# Nanobody mutations against an archaeal winged helix-turn-helix protein

The target is an ArnR1-like winged helix-turn-helix domain-containing protein from Archaea.

Target sequence: MLMSKMGEATDRILESLNEFENLTLKEVMKKVPLANKEVLDFMETSGLIEQKEGKARITELGVELLKVEH

Starting nanobody (VHH), numbered sequentially rather than by an antibody scheme: QVQLVETGGGLVQAGGSLRLSCVASGGSFNLFLVGWFRQAPGKERDFVAGIDWNRDYTYYQDSVKGRFTISRDNAKNTVYLQMNSLKPEDTAVYYCKALYTDASLPDDVDGVWGRGTLVTVSS

Predicted starting complex, target first:
């Protein structure tokens, strides 16, 4: 099944944070055009990403979710 | 506009089970992430369980792992929360939240909350 644009945005957010450990949420939004506050808030409150000292990072759960597509 | 309606709440004794439903409706839309959250009196709204709609991947807060199961029915745009081995501390209003796009505005991601359904677990 082809991934929707929202599924792509979620994957690109996780991929960006898996590749670049110390991005601010603003930097993530710049790399992923569909990433908005609603998407990032959902992902953070769901434990897929976390923010520490103003920087976002992928969690262990986020890494697991990213790998499921393969 | 997409609307979410939760059903299935009620009063149950500790050790019992309930199944919650969250039905999404309202025109043409695509769901992406759907989650269950709960709010006990005087507490903040906390994450319970989530499902990535496109990958059918599920994930859970540690306190509910092994007891709660999130699932979906794509044909009905419905997400379920099967709650087993219920405890008094599970008492809360349960809300679903969905991230979606309107099919006519596929680049415009939005979120929507349901109204909630009350679950009361008595000892």
């Amino acid at each position: 099944m082809l991934m929707s644009k929202m599924g792509e945005a979620t994957d690109r957010i996780l991929e960006s944070l898996n590749e670049f450990e110390n991005l601010t949420l603003k930097e993530v939004m710049k790399k992923v055009p569909l990433a908005n506050k609603e998407v990032l808030d959902f992902m953070e409150t769901s434990g897929l990403i976390e923010q520490k000292e103003g920087k976002a990072r992928i969690t262990e759960l986020g890494v697991e979710l990213l790998k499921v597509e393969h | 506009q997409v609307q979410l309606v939760e059903t299935g709440g009620g009063l149950v004794q500790a050790g019992g089970s309930l199944r919650l439903s969250c039905v999404a409706s309202g025109g043409s839309f695509n769901l992406f992430l759907v989650g269950w959250f709960r709010q006990a009196p005087g507490k903040e709204r906390d994450f319970v369980a989530g499902i990535d709609w496109n990958r059918d991947y599920t994930y859970y807060q540690d306190s509910v792992k092994g007891r709660f199961t999130i699932s979906r029915d794509n044909a009905k745009n419905t997400v379920y929360l099967q709650m087993n081995s219920l405890k008094p501390e599970d008492t809360a209003v349960y809300y679903c939240k969905a991230l979606y796009t309107d099919a006519s505005l596929p680049d415009d991601v939005d979120g929507v909350w349901g109204r909630g359904t009350l679950v009361t677990v008595s000892s």

Every structure and outcome described here is a computational prediction, and none has been measured.

## CDR2 and CDR3

Round 1 makes R55H in CDR2, and the predicted result is a setback. The mutation trades a long, positively charged side chain for a shorter, mostly neutral ring. Neither the variant nor the starting design can be placed reliably on the target, so contacts offer no explanation. The starting design remains the template, the best design so far and the basis for the next mutation.

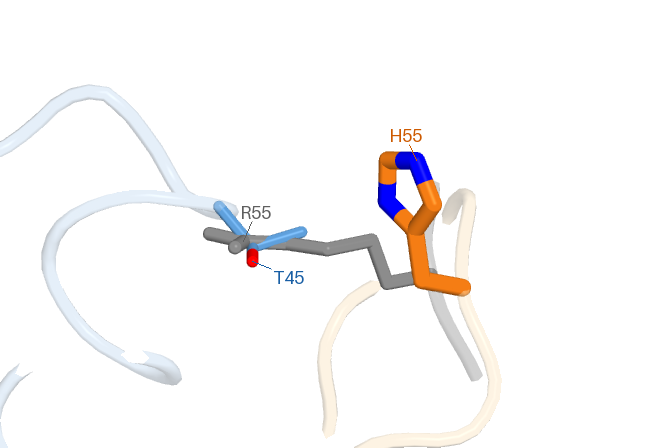
R55H near target T45, with the old binder laid onto the new pose, the old side chain in gray, the new one in orange and target residues in blue. Dashes in these pictures mark polar contacts in a single prediction; a bond that most other predictions lack is treated as absent in the text.

If L99N is made in CDR3 in round 2, binding is likely to be poorer. A hydrophobic side chain gives way to a polar amide, but the binding mode is still too uncertain to assign a cause. The mutation is dropped.

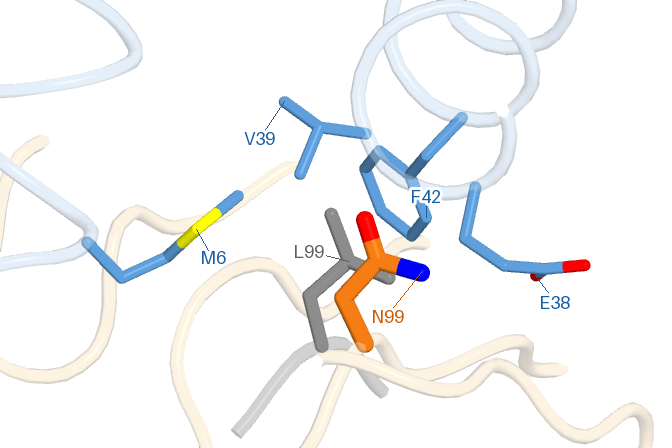
L99N with target M6, E38, V39 and F42.

Round 3 pairs K97Y with D110P in CDR3, and the variant's predicted affinity is lower than the template's. Two charges disappear and proline constrains the backbone. With the complex again poorly defined, neither mutation can be singled out, and neither is kept.

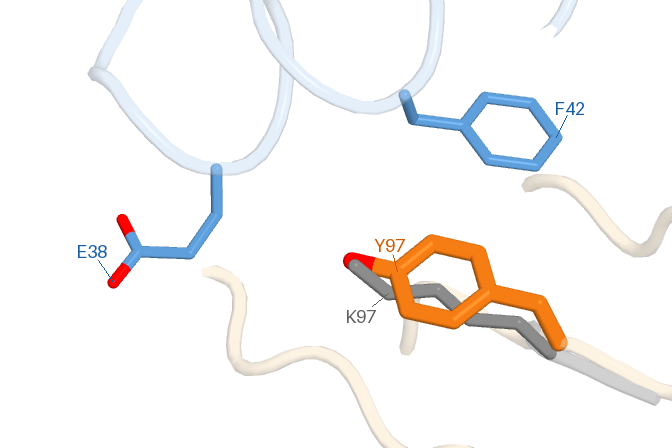
K97Y with target E38 and F42.

## CDR1 and its neighboring loops

The F32D variant of round 4, altered in CDR1, is expected to gain affinity. A defined binding mode now appears, in which binder D32 hydrogen bonds to target S4 and rests against M6. A small hydrogen-bond acceptor plausibly suits this N-terminal stretch of the target better than a bulky, nonpolar ring. The variant becomes the template.

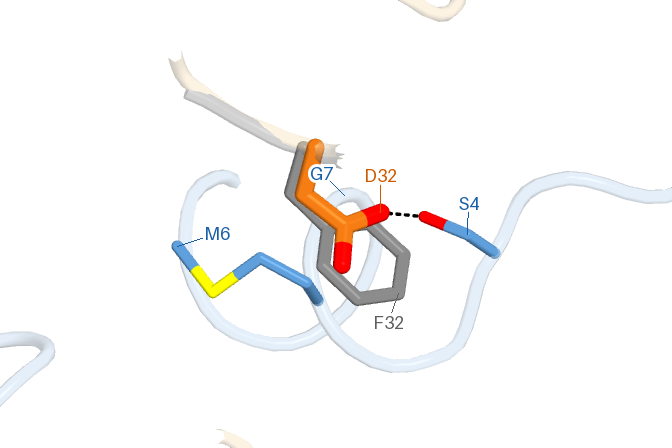
F32D with target S4, M6 and G7.

If D110E were made in CDR3, as in round 5, binding would probably be little affected. Binder D110 lies close to target E38, a pairing of like charges, whereas the longer glutamate makes no lasting target contact. Binder D32 also gains a hydrogen bond to the backbone of target G7. These differences bring no clear advantage, and the template keeps D110.

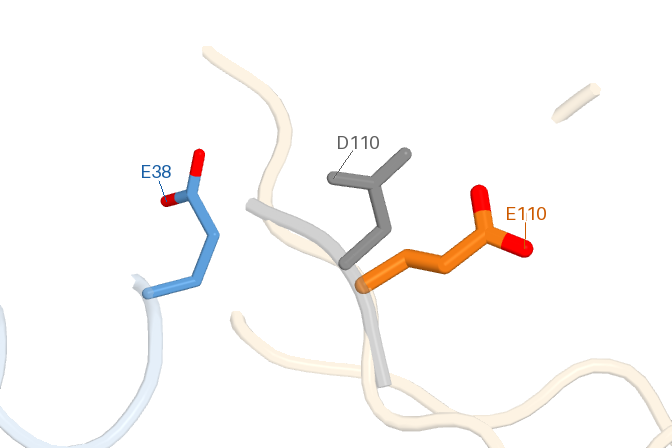
D110E with target E38.

In round 6, the A98S variant shows much poorer predicted binding. Binder A98, in CDR3, has no persistent contact with the target, yet serine here leaves the complex without a reliable arrangement. Contacts do not explain the loss, although the added hydroxyl might disturb the loop's base. Alanine stays.

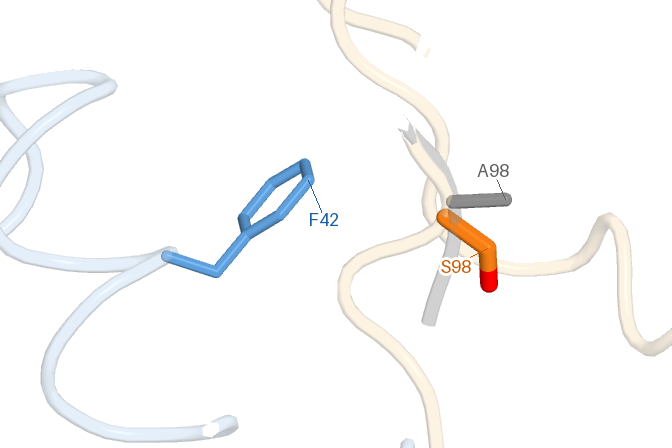
A98S near target F42, with the variant laid onto the earlier design's pose.

Round 7 introduces N54H in CDR2, a neutral change by prediction. Asparagine and histidine both hydrogen bond to target S4, and the ring adds some packing against that residue. The two appear to do much the same job, and N54 is retained.

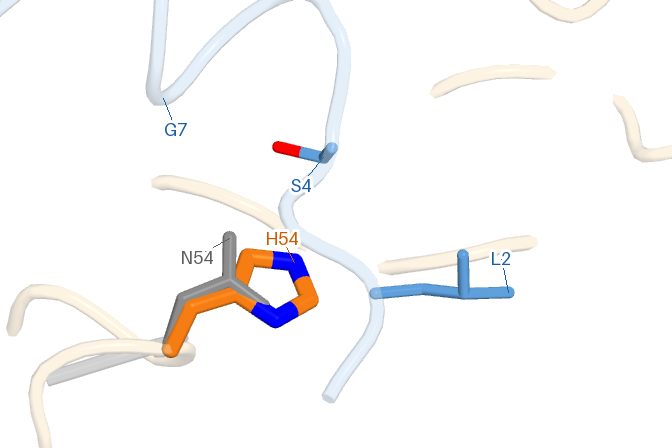
N54H with target L2, S4 and G7.

## The surfaces around target F42 and L65

If L99I is made in CDR3 in round 8, binding is likely to be far better. Isoleucine meets the same target residues as leucine: M6, and the helical E38, V39 and F42. Nearby, binder F37 in the framework gains contact with target F42, and binder V109 moves from target V39 to L34. Because the partners of position 99 are unchanged, the gain may come from shape, with the β-branched side chain steadying CDR3 or seating it better. This largely hydrophobic patch would also fit the poor showing of asparagine in round 2. I99 enters the template.

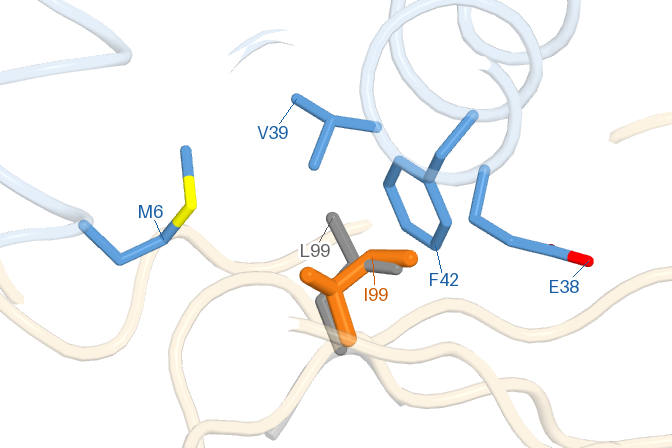
L99I with target M6, E38, V39 and F42.

Round 9 combines Y57F in CDR2 with T101S in CDR3, and predicted affinity is higher than the template's. Binder Y57 lies against target L65 and V68, while phenylalanine extends this contact to L61 and E64. Losing the hydroxyl may let the ring settle further onto this leucine-rich helix. Binder position 101 only grazes the target, at M6 before and G7 after.

Meanwhile, binder D32 leaves target S4 and M6 and hydrogen bonds to the backbone of A9 and T10 and to the T10 side chain. These residues begin a helix, where exposed backbone NH groups are natural partners for a carboxylate. Binder I99 also loses contact with target M6. The gain cannot be divided between the two mutations, and both are carried forward.

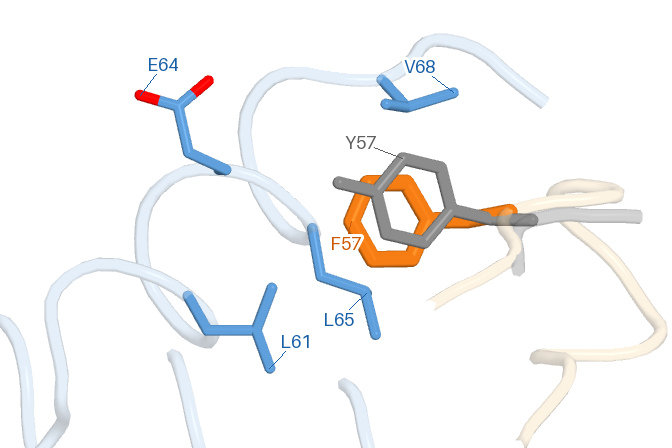
Y57F with target L61, E64, L65 and V68.

With V34Q in CDR1 and D52Y in CDR2, the round 10 variant is expected to gain affinity. Binder position 34 makes only glancing contact with target F42 in either form. Binder D52 touches target L65 but sits near the like-charged D11. Tyrosine removes that repulsion, lies against target T10, D11 and L65, and hydrogen bonds to the D11 side chain and the backbone of G7 and D11.

In CDR1, binder N30 now meets target K5 and M6, and binder L31 forms a main-chain hydrogen bond with target G7. Binder R55 loses its bond to the target L65 backbone. The contacts point toward D52Y, but it is not tested alone. Both mutations join the template.

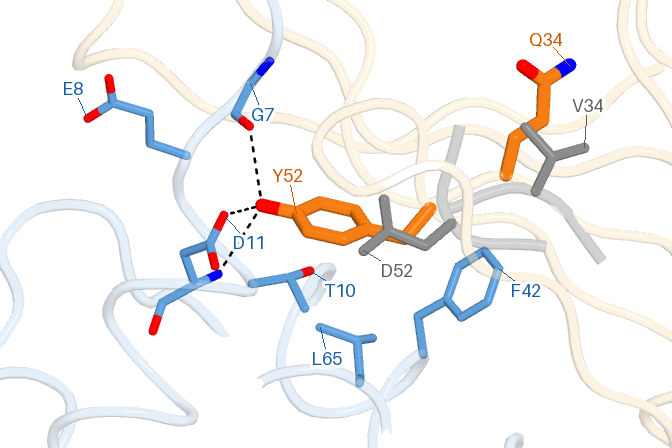
D52Y and V34Q with target G7, T10, D11, F42 and L65.

If N30S in CDR1 and the reversion I99L were made together, as in round 11, binding would probably be badly compromised. Binder S30 merely brushes target S4, where asparagine lies against K5 and M6. Binder L99 keeps target V39 and F42 but exchanges E38 for M6. CDR1 loses backbone hydrogen bonds, from binder L31 to target G7 and from binder D32 to target E8 and A9. New contacts by binder R55 and V109 apparently do not compensate. The result agrees with round 8, although N30S may contribute, and neither mutation is kept.

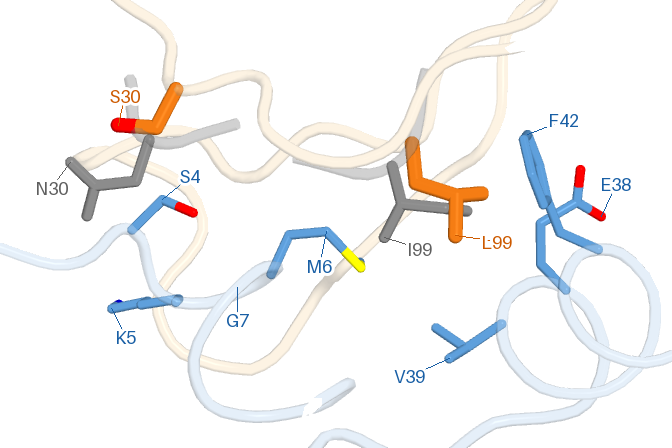
I99L and N30S with target K5, M6, G7, E38, V39 and F42.

In round 12, the variant carrying L33A in CDR1 and R55F in CDR2 shows far poorer predicted binding and can no longer be placed with confidence. In the template, binder L33 nestles among target T10, F42 and L48. Binder R55 forms a salt bridge with target D11, lies along L65, L66, V68 and H70, and hydrogen bonds to H70 and the backbone of L66 and V68. Alanine removes hydrophobic bulk, and phenylalanine supplies neither charge nor hydrogen-bond donors. Either loss could be responsible, and the pair is discarded.

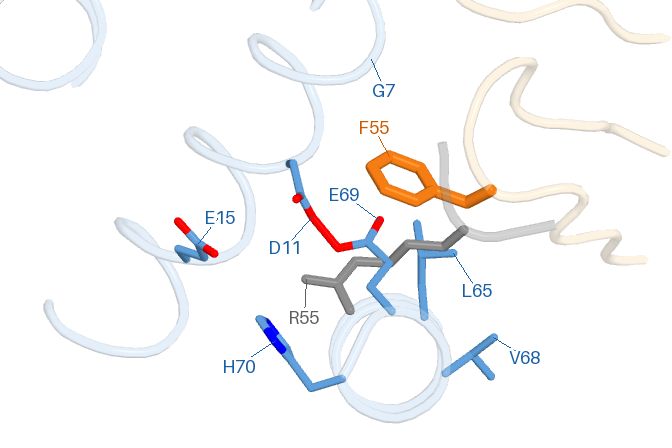
R55F with target D11, L65, V68 and H70.

Round 13 couples G35R in CDR1 with F57D in CDR2, a large predicted setback. Binder G35 only skims target F42, and there may be no room for arginine. Aspartate at binder position 57 replaces the ring covering target L61, E64, L65 and V68, and would bring a negative charge near E64. The variant has no well-defined binding mode, so both explanations remain inferences. The template is unchanged.

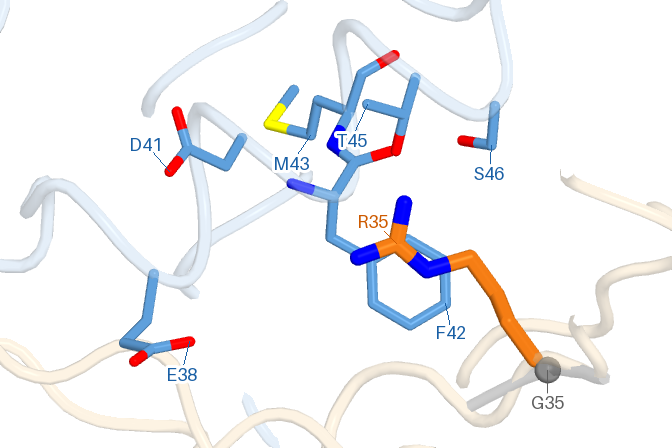
G35R near target E38, F42, T45 and S46, with the variant laid onto the earlier design's pose.

If Y52S and R55S are both made in CDR2 in round 14, binding is likely to be far poorer. The template's tyrosine and arginine each engage target D11 and L65, and serine is probably too short to replace their packing or reach their polar partners. No dependable complex is predicted. Their separate contributions are unresolved, and both original residues stay.

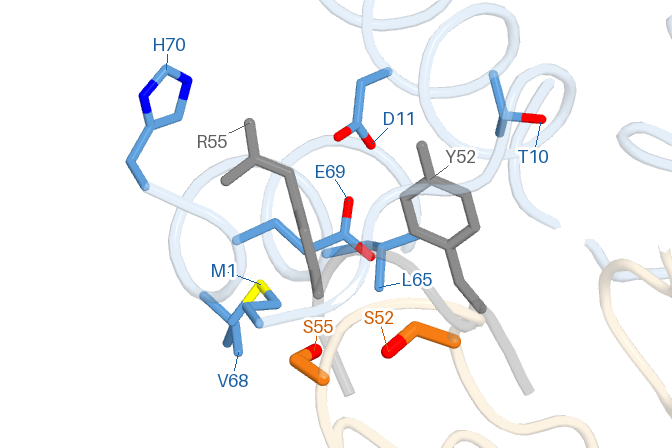
R55S and Y52S with target T10, D11, L65, V68 and H70.

## The target's terminal segments and adjoining helices

For D32E in CDR1, tested in round 15, predicted affinity is much lower than the template's. Binder D32 lies against target G7 and A9 and hydrogen bonds to the backbone of E8, A9 and T10 and to the T10 side chain. Glutamate instead bonds to target S4 and touches M6, and the nanobody shifts. Binder N30 and L31 lose their hold on target K5, M6 and G7, while binder F37, Y52 and V109 make new contacts. The charge is the same, so the extra methylene probably spoils the fit at the start of the helix. D32 is retained.

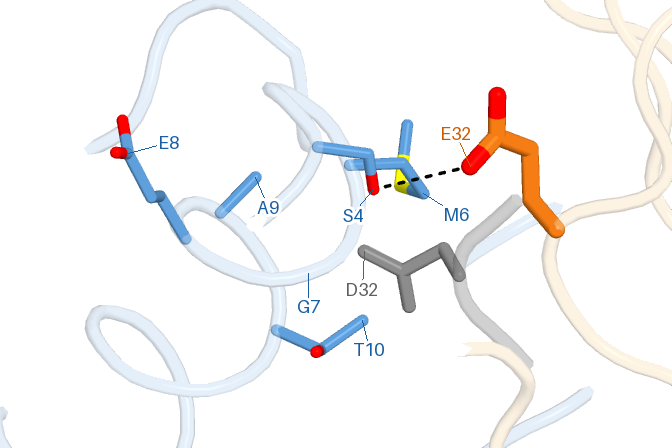
D32E with target S4, M6, G7, E8, A9 and T10.

The G35A variant of round 16 is expected to lose much of its affinity. Binder G35 has only marginal contact with target F42, yet adding a single methyl group leaves the binding mode uncertain. Together with round 13, this suggests that the position needs either the empty space or the backbone freedom that glycine provides. The mutation is rejected.

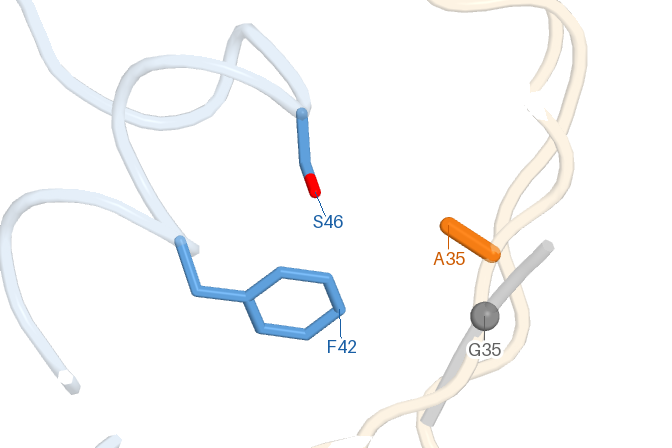
G35A with target F42 and S46.

If L31I in CDR1 were combined with I99L, as in round 17, binding would probably be severely weakened. Binder I31 has no stable target contact, so the main-chain bond to target G7 is gone. Binder L99 keeps target E38, V39 and F42 and adds M6. Binder N30 loses target K5 and M6, and binder D32 loses its bond to the target E8 backbone, while the gains include a salt bridge from binder D107 to target K5. As in round 11, leucine at 99 accompanies a loosened CDR1, so L31I cannot be blamed alone. Neither mutation is adopted.

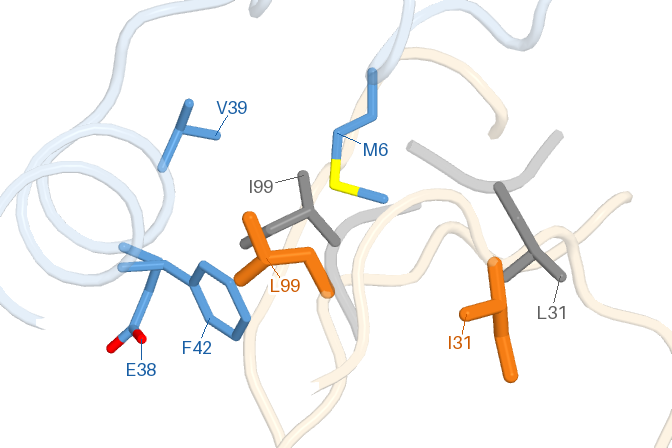
I99L and L31I with target M6, E38, V39 and F42.

In round 18, the N54M variant shows essentially unchanged predicted binding. In this template, binder N54 in CDR2 touches target M6 and hydrogen bonds to D11. Methionine gives up that bond but spreads across target M6, E8 and H70. The extra packing may offset the lost polar contact, and, as with histidine in round 7, the position appears tolerant. N54 stays.

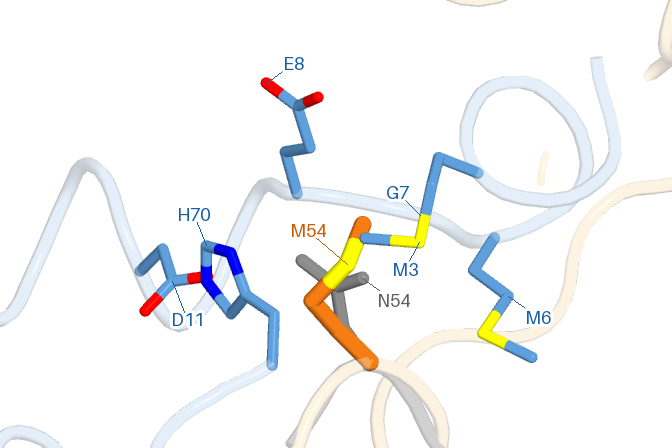
N54M with target M6, E8, D11 and H70.

Round 19 makes F57I in CDR2, and the predicted result is a large setback. Binder F57 spans target L61, E64, L65 and V68, whereas the isoleucine variant has no trustworthy placement. Hydrophobicity alone therefore seems insufficient. Tyrosine and phenylalanine both support a defined complex, which suggests that this surface needs a broad, flat ring. The template keeps F57.

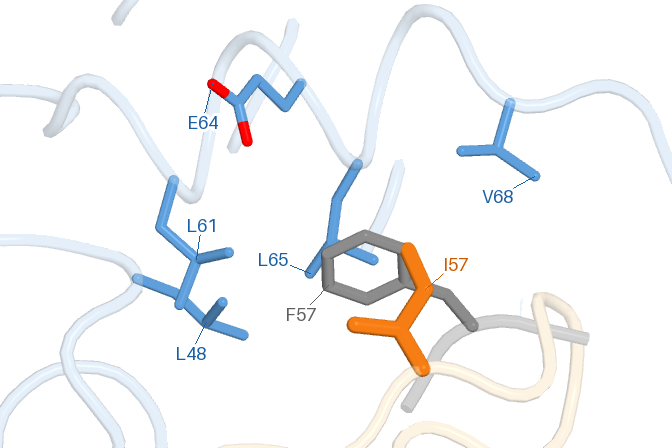
F57I with target L48, L61, E64, L65 and V68.

## The complete interface

The best design overall is the round 10 variant, carrying F32D, V34Q, D52Y, Y57F, L99I and T101S. It is predicted to bind far better than the starting design, with a confidently modelled interface.

Final sequence: QVQLVETGGGLVQAGGSLRLSCVASGGSFNLDLQGWFRQAPGKERDFVAGIYWNRDFTYYQDSVKGRFTISRDNAKNTVYLQMNSLKPEDTAVYYCKAIYSDASLPDDVDGVWGRGTLVTVSS

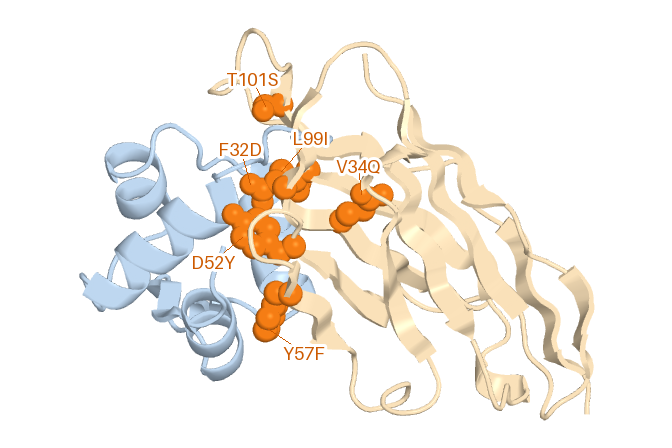
The whole final complex, with the target in pale blue, the binder in pale orange and the side chains that differ from the start as orange spheres.

At the start of the target's first helix, the predictions favor a short carboxylate, binder D32, bonded to target E8 through T10, with binder N30 and L31 along the preceding loop. Around target F42 they favor close hydrophobic packing, with isoleucine rather than leucine at binder position 99 and glycine at 35. Binder L33, F37 and K97 also line this patch, the last forming a salt bridge with target E38.

Near target D11 and the C-terminal region, the favored design has large side chains that both pack and hydrogen bond, binder Y52 and R55, although the evidence for them comes mainly from paired mutations. The target surface from L61 to V68 appears to want an aromatic ring at binder position 57. Binder position 54 accepts histidine or methionine, and 110 accepts either acidic residue.

The predictions argue against lengthening binder D32, adding a side chain at 35, placing serine at 98 or replacing the ring at 57. More tentatively, they disfavor an acidic binder residue beside target D11. Even conservative mutations need care, since a single methyl or methylene group can greatly weaken predicted binding.